# Nanobody substitutions against a GIY-YIG nuclease family protein

Target, from Actinomycetes: MRVKVLQEGPLFKFSDWPNDLVPDIAIGVYTVWHGDMLLYAGMSGRELRPEQLEIQPGQPRKPQGLWTRLRAHASGRRSGDQFNVYICDRLVIPTLTPEQQADLGRGHLSLDQLTRDYIRKHLGYRFLTCTSASKAREIESVVRAGGLRAGPPYLNPLRGPVLGLAVGLESDVVDVESPVMKPG

Starting nanobody: QVQLVESGGGLVQAGGSLRLSCAASGRTSRPLAMGWFRQAPGKEREFVAVVNLVLDTIDYAHSVKGRFTISRDNAKNTVYLQMNSLKPEDTAVYYCAVFTLEPGGRIYYYWGQGTQVTVSS

The two are predicted to dock like this:
């Protein structure tokens, strides 16, 4: 099954980017993993036409589709890259100590750099190519709905509120109606 | 749902040591960080120590640096706080906390019920 490649196929590390096995012009779907945890699924190449997928001998080609999308993710730059925004907002920022938060304000830490470091140290990806954008969208929709054994991706979509690093406050809201154990 | 159980608190003389343990059960999510907070009577809960699993760092509050050591046993899904050179101002209820990522990108904080540490002079 082609969709199973997105979970059981080769896992490539972002720390090894660039990756010559990713076609420089391609429509496709990819998954992003932290160990066995599926973090994100996406597609790229929506605007590619069939004639652009054909190799043109002797002509240089500017990368488009999967390649540029995965390069952007590997960079950790949040500007223009929703995946990097999610990684930063949901994984990096919630784990910062008060001292680290102050260091961001002083310019001693960079959120993009922290995001890049996390991605390159811990994350890998799998991908498949498609002959059309409509097929890629269909596959992406199946993965985002939980079609892989790993279940739905943790970061797609971000619809609910995210509880921050506010000490104690968010836990109290979640547990408000639970019976409180009464110490003897 | 994650349940956290602290142990190892008690009464100790100033200069003494205690080791706190926090065992997590019911793991259905990936932890982002595991750590310790404390709350003395009449004060707000304050950060003590954290193992940051996103940044792969260990960090401490300034007031405990050099005296306390946080560690983790992945096989037992347990985090520890070794507290040395204890002072009366370390007296507090100590809480274990785990920050997790859930499907849909939500972050939850799970807290233990706390264990009392009392340092007598």
């Amino acid at each position: 099954m082609r969709v199973k490649v997105l979970q059981e196929g080769p896992l490539f590390k972002f720390s090894d980017w660039p990756n010559d096995l990713v076609p420089d012009i391609a429509i496709g779907v990819y998954t992003v993993w932290h160990g066995d945890m599926l973090l994100y699924a996406g597609m790229s190449g929506r605007e590619l036409r069939p004639e652009q997928l054909e190799i043109q001998p002797g002509q240089p080609r500017k990368p488009q589709g999967l390649w540029t999308r995965l390069r952007a993710h590997a960079s950790g730059r949040r500007s223009g890259d929703q995946f990097n925004v999610y990684i930063c907002d949901r994984l990096v920022i919630p784990t910062l100590t008060p001292e680290q938060q102050a260091d961001l304000g002083r310019g001693h830490l960079s959120l993009d750099q922290l995001t890049r470091d996390y991605i390159r140290k811990h994350l890998g990806y799998r991908f498949l190519t498609c002959t059309s954008a409509s097929k890629a969208r269909e596959i992406e929709s199946v993965v985002r709905a939980g079609g892989l054994r790993a279940g739905p991706p943790y970061l797609n979509p971000l619809r609910g509120p995210v509880l921050g690093l506010a000490v104690g406050l968010e836990s109290d809201v979640v547990d408000v109606e639970s019976p409180v154990m009464k110490p003897g | 749902q994650v349940q956290l159980v602290e142990s190892g608190g008690g009464l100790v003389q100033a200069g003494g040591s205690l080791r706190l343990s926090c065992a997590a059960s019911g793991r259905t999510s990936r932890p982002l960080a595991m750590g310790w907070f404390r709350q003395a009577p009449g004060k707000e809960r304050e950060f003590v120590a954290v193992v940051n699993l996103v940044l792969d760092t260990i960090d401490y509050a300034h007031s405990v640096k050099g005296r306390f050591t946080i560690s983790r046993d992945n096989a037992k899904n347990t985090v520890y706080l070794q507290m040395n050179s204890l002072k009366p101002e370390d007296t507090a209820v100590y809480y274990c906390a785990v920050f997790t990522l859930e499907p849909g990108g939500r972050i939850y904080y799970y807290w233990g019920q706390g264990t009392q540490v009392t340092v007598s002079s």

The nanobody's CDR2 lies against the target's helical residues L91, V92, T95 and Y118. CDR3 meets target R90, P94 and the loop carrying Y154, while CDR1 reaches a strand at target M37. Numbering is sequential along each chain and follows no antibody scheme.

All structures and binding effects here come from computation, with no measurement behind them. Each variant is built on and compared with the template, the best design so far. Substitutions are always in the binder, and they carry forward only when a variant becomes the template.

## The binder loops around target L91 and Y154

Q: Binder L55 rests on target L114, and the G105 backbone hydrogen-bonds to target R90 and Y154. What does L55→V + G105→M do?

A: Predicted binding is reduced. The binder docks differently, with M105 against target V92, T95 and Y118 and V55 only grazing target R90. Glycine probably permits a close backbone approach that a side chain obstructs.

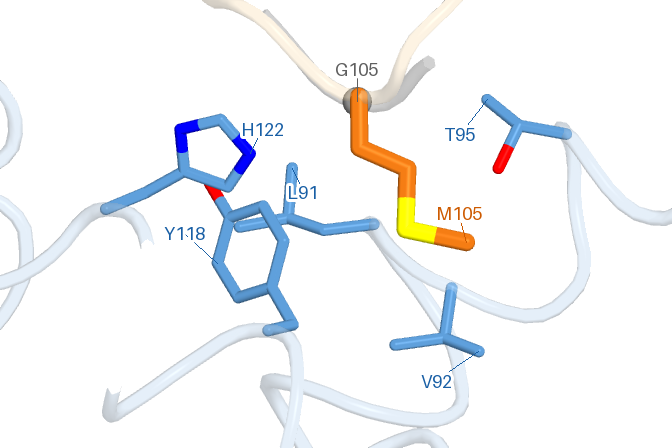
G105→M near target V92, T95 and Y118, with the old binder overlaid on the new pose (old side chain gray, new orange, target blue). These views use one predicted model apiece and draw its polar contacts as dashes; the text counts only contacts that most of the models share.

Q: Binder R30 lies against target M37, while T100 has no lasting contact. How does R30→L + T100→V fare?

A: It is expected to be a stronger binder and becomes the template. L30 touches target H34 as well as M37, and V100 still has no steady partner. The pose shifts, parting binder F47 from target T97 and binder L101 from target L91 and L155. Leucine may suit this largely nonpolar patch better than a charged arginine, though either substitution could contribute.

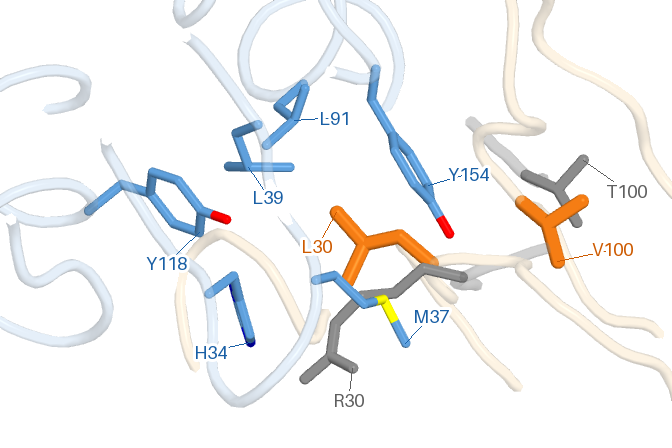
R30→L + T100→V, with target H34, M37 and L91.

Q: Binder S29 brushes target M37 and Y154, and L101 leans on that tyrosine. What follows from S29→N + L101→W?

A: Predicted binding is greatly reduced. N29 hydrogen-bonds to target Y154, and W101 spreads over target R90, L91, Y154 and L155. In the shifted pose, however, binder G105 loses its bond to target R90, and binder F99 leaves target P94 and T95. The bulky indole may be displacing its CDR3 neighbours.

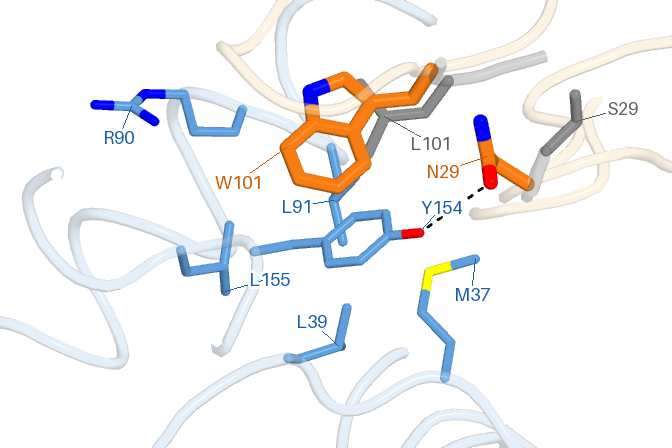
S29→N + L101→W, with target R90, L91, Y154 and L155.

Q: Binder V54 nestles among target L91, V92, T95 and Y118, while Y108 skims target V173 and D175. What about V54→F + Y108→K?

A: The pair is computed to be highly unfavorable. No reliable pose emerges, so the new contacts are unknown. A phenyl ring may be too large for the valine's niche, but the lysine's part cannot be separated.

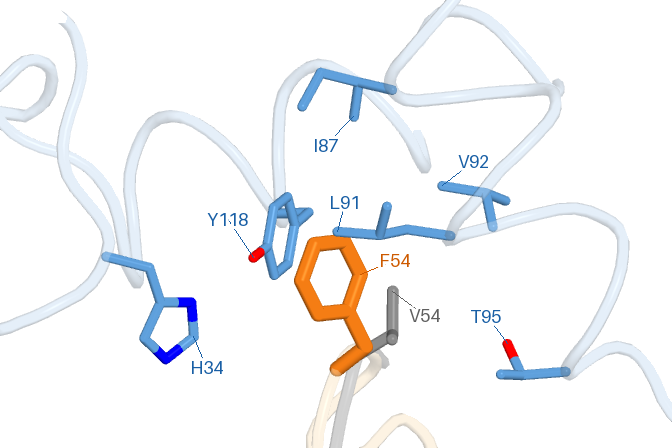
V54→F overlaid on the earlier pose, with target L91, V92, T95 and Y118.

Q: Binder T28 lightly touches target Y154, S29 grazes target M37 and Y154, and D59 grazes target T97. What is the effect of T28→G + S29→F + D59→L?

A: Predicted binding is essentially unchanged, so the template stays. The G28 and F29 backbones both hydrogen-bond to target Y154, and L59 remains marginal. A shift also brings binder Y108 and Y110 against target K182. The contacts do not explain why these additions yield no gain.

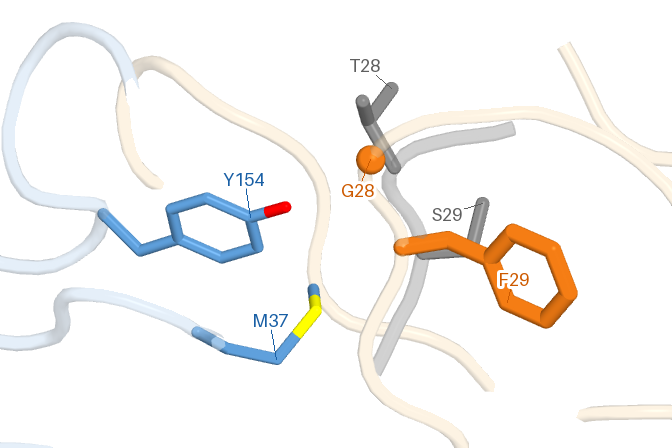
T28→G + S29→F, with target M37 and Y154.

Q: Binder S29 still skims target M37 and Y154, and L101 rests on target Y154. How does S29→L + L101→W compare?

A: It is expected to be a much weaker binder. L29 only brushes target M37. W101 again covers target R90, L91, Y154 and L155, while binder G105 loses both backbone bonds. Two different partners at position 29 give similar results, which suggests that tryptophan gains surface at the expense of those bonds.

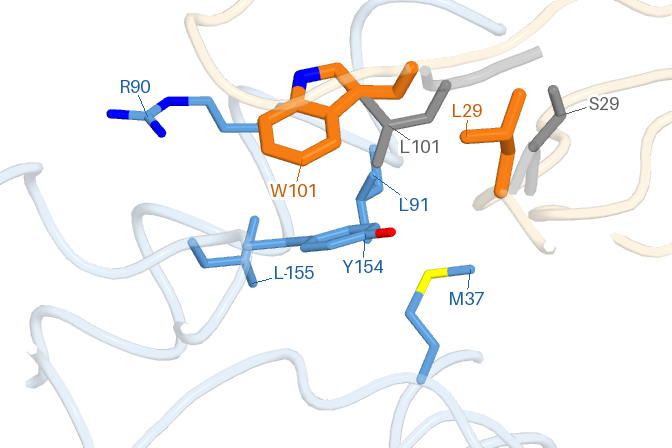
S29→L + L101→W, with target M37, R90, L91 and Y154.

Q: Binder L30 contacts target H34 and M37, and V54 sits among target L91, V92, T95 and Y118. What happens with L30→F + V54→Y?

A: Predicted binding is sharply reduced, and the binder cannot be placed with confidence. Both variants with a ring at 54 behave this way, consistent with a cramped niche, although F30 may share the blame.

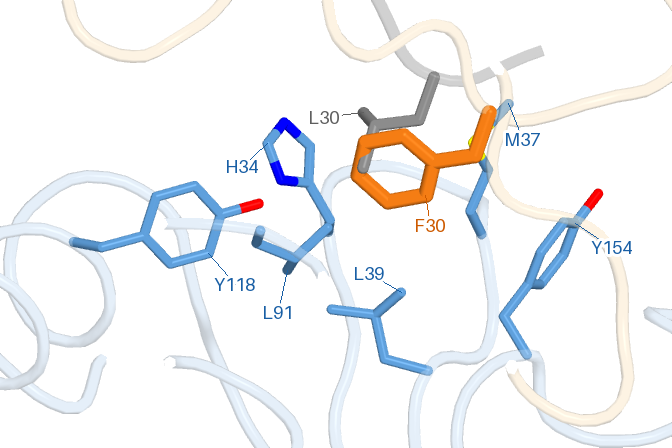
L30→F, with target H34, M37 and L39.

## The polar contacts of CDR2 and the CDR3 loop

Q: Binder N52 hydrogen-bonds to target T95, including its backbone, D56 bonds to target H122, and P103 lies on target Y154. What comes of N52→W + D56→Q + P103→R?

A: This is expected to hurt badly, and the resulting pose is too uncertain to interpret. Tryptophan is unlikely to reproduce asparagine's compact hydrogen bonding, and arginine gives up proline's rigidity. Any of the three substitutions could be responsible.

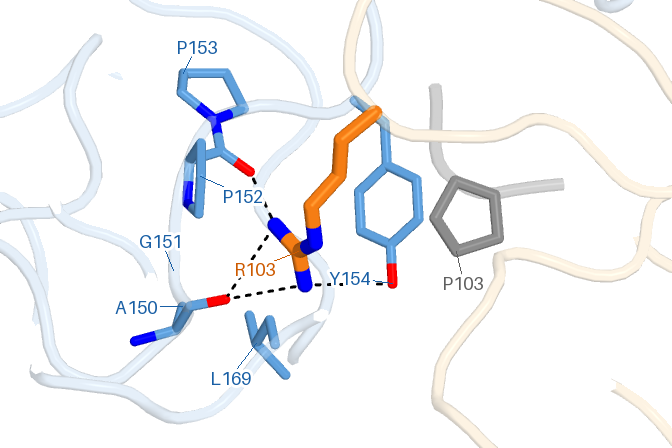
P103→R, with target P152, P153, Y154 and L169.

Q: Binder D56 bonds to target H122, and the G105 backbone to target R90 and Y154. What does D56→Y + G105→I bring?

A: The variant is expected to be a weaker binder. It adopts another pose, with Y56 on target V167 and I105 on target L91, V92 and Y118. As with methionine, a greasy side chain at 105 seems to favor the helical patch over the original backbone pairing.

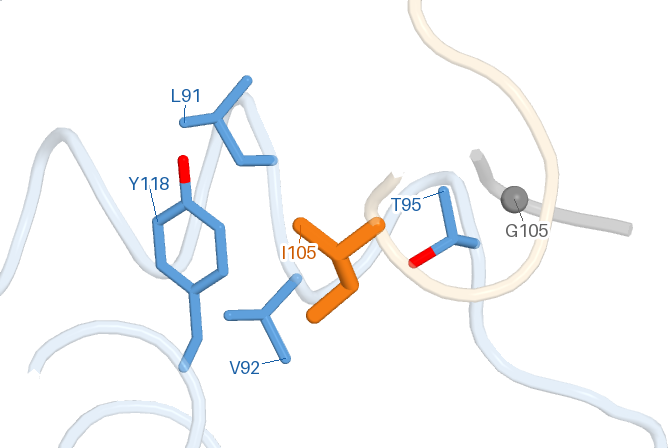
G105→I near target L91, V92 and Y118, with the old binder overlaid on the new pose.

Q: Binder L55 touches target L114, G105 bonds to target R90 and Y154, and Y109 grazes target S178. How does L55→S + G105→T + Y109→Q do?

A: Predicted binding is heavily reduced. As the pose shifts, only glancing contacts remain at these positions: S55 with target Q100, T105 with target D172, and Q109 with target D175 through P179. Binder F99 also leaves target P94 and T95. Losing nonpolar packing and backbone bonds together is the likely cost.

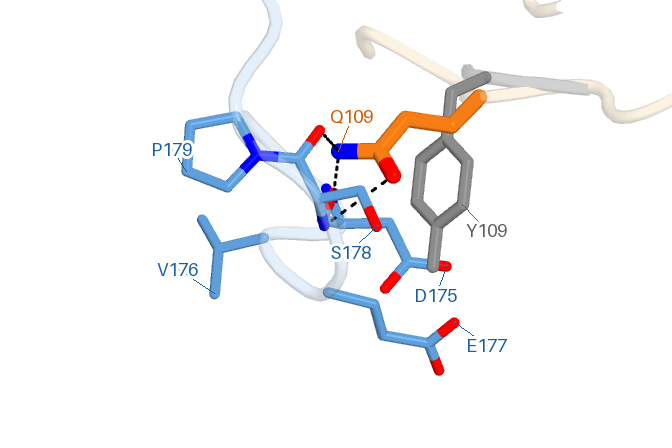
Y109→Q near target D175 through P179, with the old binder overlaid on the new pose.

Q: Binder N52 hydrogen-bonds to target T95, and P103 rests against target Y154. What is the outcome of N52→V + P103→I?

A: It is computed to be strongly unfavorable. Both new residues keep their partners, but valine's side chain cannot hydrogen-bond. The pose shifts, binder V54 slips off target V92 and T95, and binder L55 moves onto target T95 and L96. The asparagine probably helps hold CDR2 in register.

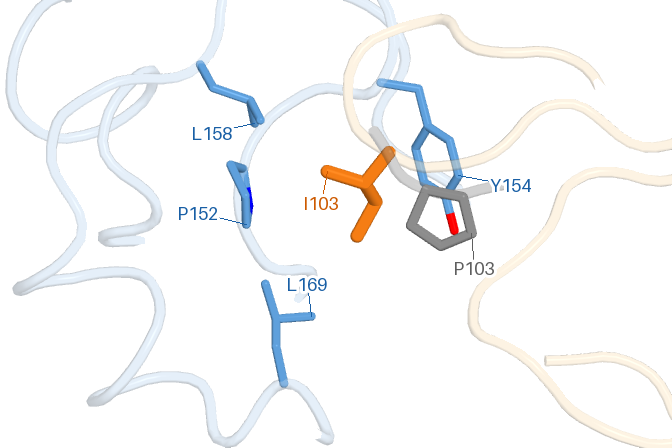
P103→I, with target P152, Y154 and L158.

## The P94 patch and the CDR1 edge

Q: Binder D59 skims target T97, F99 covers target P94 and T95, and I107 contacts target R90 and P94. What does D59→L + F99→L + I107→V do?

A: Predicted binding is improved, and all three substitutions enter the template. L99 keeps target P94, V107 keeps target R90 and P94, and L59 still only skims target T97. With a shift in pose, binder L101 regains target L91 and L155. Smaller side chains may let CDR3 settle more snugly, though no substitution is tested alone.

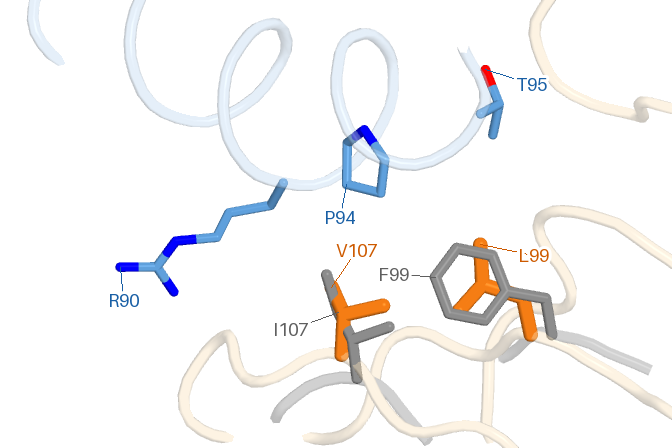
F99→L + I107→V, with target R90, P94 and T95.

Q: Binder T28 brushes target Y154, and L30 lies on target H34 and M37. What about T28→L + L30→R?

A: A much weaker binder is expected. L28 has no steady partner, R30 touches the same residues as the leucine did, and binder S29 now rests on target Y154. These contacts hardly explain the drop. Burying a charge at 30 may be costly, which would fit the earlier gain with leucine.

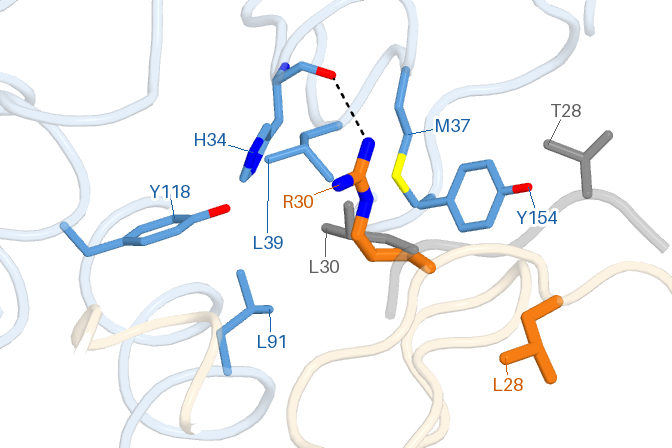
T28→L + L30→R, with target H34, M37 and Y154.

Q: Binder L30 contacts target H34 and M37, while N52 both presses on and hydrogen-bonds to target T95. How does L30→F + N52→L fare?

A: Predicted binding is greatly reduced. In a shifted pose, F30 adds target L39 and Y154 to its contacts, and L52 touches target T95 without bonding to it. The lost hydrogen bonds are a plausible cause, as with valine at 52, but the ring at 30 may also crowd the site.

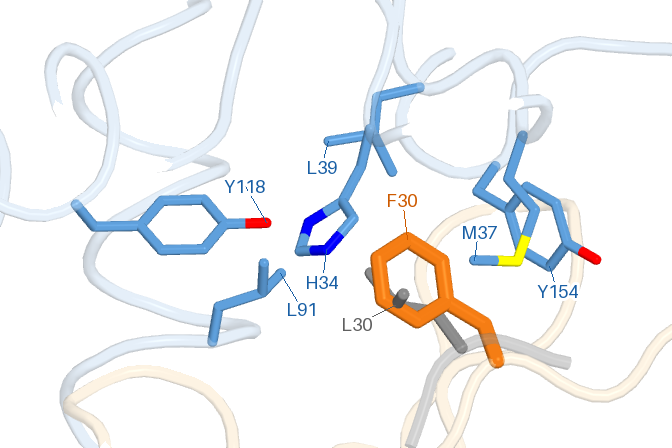
L30→F, with target H34, M37, L39 and Y154.

Q: Binder S29 grazes target M37 and Y154, G105 bonds to target R90 and Y154, and V107 sits on target R90 and P94. What follows from S29→Y + G105→N + V107→Y?

A: The combination is expected to hurt severely. Y29 stays peripheral, and N105 touches target R90 without the glycine's bonds. Y107 keeps target P94 and bonds to the target R90 backbone. The pose shifts, and binder L32, N52 and L99 lose their packing on target L91, T95 and P94, respectively. Added bulk probably pries the surfaces apart.

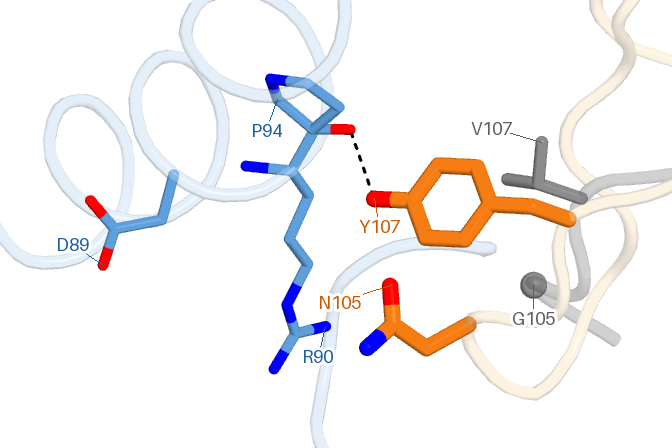
G105→N + V107→Y near target D89, R90 and P94, with the old binder overlaid on the new pose.

## The target's Y154 loop and C-terminal stretch

Q: Binder T28 lightly touches target Y154, and Y108 has no lasting partner. What is the effect of T28→G + Y108→R?

A: The pair is computed to be favorable and becomes the template. The G28 backbone hydrogen-bonds to target Y154, and R108 has no steady contact, but its neighbour Y109 now lies against target S178 and P179. Glycine may ease the approach to the tyrosine. It formed that bond earlier without a net gain, however, so it cannot take sole credit.

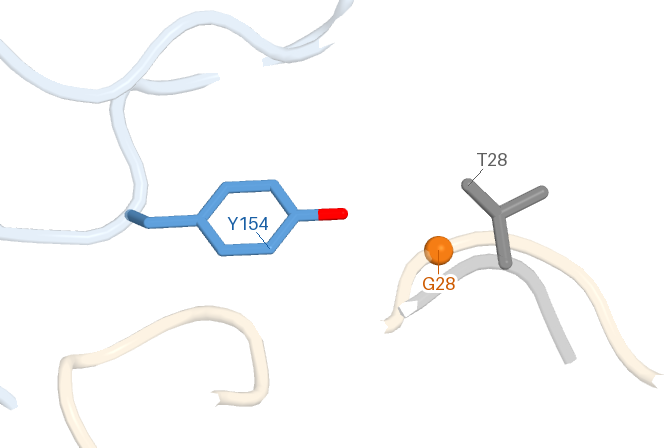
T28→G beside target Y154, with the old binder overlaid on the new pose.

Q: Binder V54 sits among target L91, V92, T95 and Y118, G104 pairs with the backbones of target Y154 and R159, and V107 contacts target R90 and P94. What does V54→I + G104→L + V107→M do?

A: Predicted binding is strongly reduced. I54 keeps the valine's partners, L104 trades its backbone bonds for contact with target L158, and M107 touches target P94 and V176. Binder L99 leaves target P94, and binder L101 leaves target L155. Disruption of the glycine-rich turn seems the likeliest cause, though all three side chains grow.

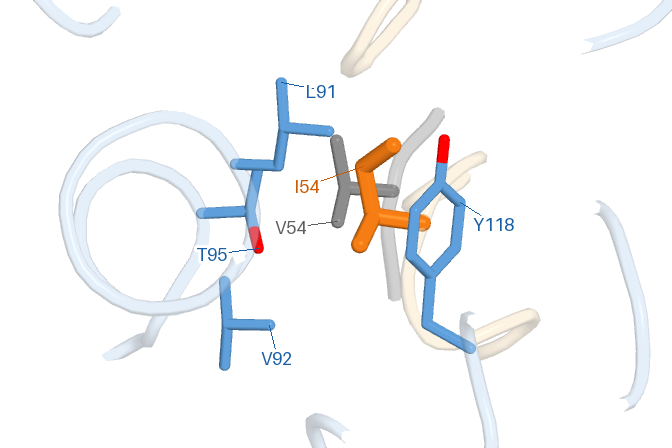
V54→I, with target L91, V92, T95 and Y118.

Q: Binder L53 brushes target H122, L99 rests on target P94, and Y109 lies on target S178 and P179, bonding to the serine. How does L53→F + L99→A + Y109→D compare?

A: It is expected to be a weaker binder. The pose shifts and the F53 backbone bonds to target H122, but A99 has no steady contact and D109 moves to target L165. Alanine is probably too short to reach the proline, and aspartate lacks tyrosine's broad packing surface.

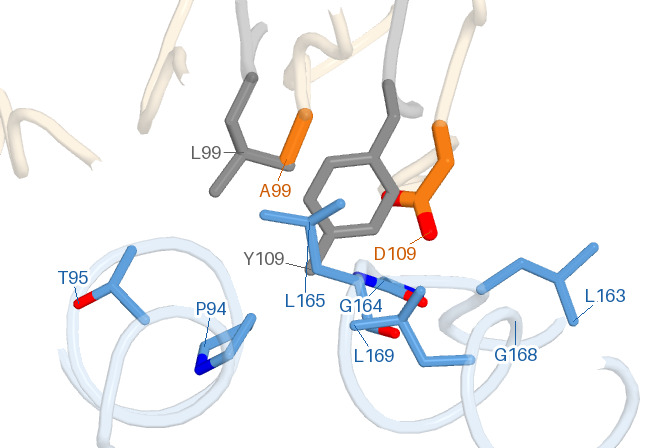
L99→A + Y109→D, with target P94, T95 and L165.

## What this target wants

The best design carries T28→G + R30→L + D59→L + F99→L + T100→V + I107→V + Y108→R. Its predicted binding is greatly improved over the start, and its modelled interface is confident.

Final nanobody: QVQLVESGGGLVQAGGSLRLSCAASGRGSLPLAMGWFRQAPGKEREFVAVVNLVLDTILYAHSVKGRFTISRDNAKNTVYLQMNSLKPEDTAVYYCAVLVLEPGGRVRYYWGQGTQVTVSS

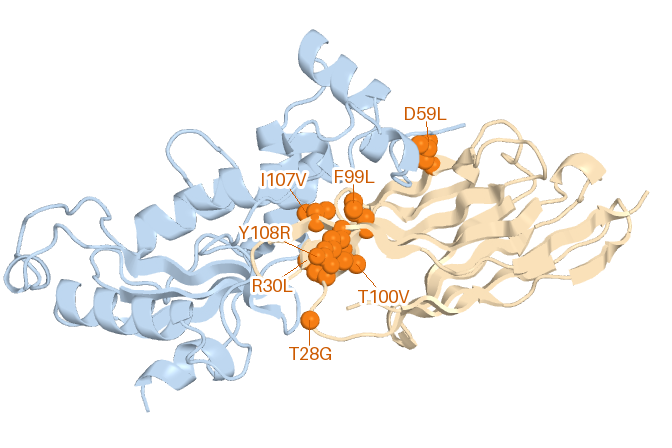
The final complex, with the target pale blue, the binder pale orange and side chains that differ from the start as orange spheres.

The predictions favor glycine at binder positions 104 and 105, whose backbones bond to target R90, Y154 and R159. They also favor N52 for its hydrogen bonds to target T95. Every variant replacing one of these three is predicted to bind less well, though always alongside other substitutions.

Around these anchors, they favor modest nonpolar side chains on the binder: L30 on target H34 and M37, V54 between target L91 and Y118, L55 on target L114, L99 and V107 on target P94, and L101 and P103 on target Y154. At the edges, binder D56 pairs with target K121 and H122, binder G28 bonds to target Y154, and binder Y109 lies on target S178 and P179. Binder F37, F47, L59 and H62 meet the target's C-terminal tail.

The predictions argue against aromatic rings at binder positions 30, 54, 101 and 107, arginine at 30, and alanine at 99. Above all, they disfavor extra side-chain contact that comes at the cost of the anchoring hydrogen bonds.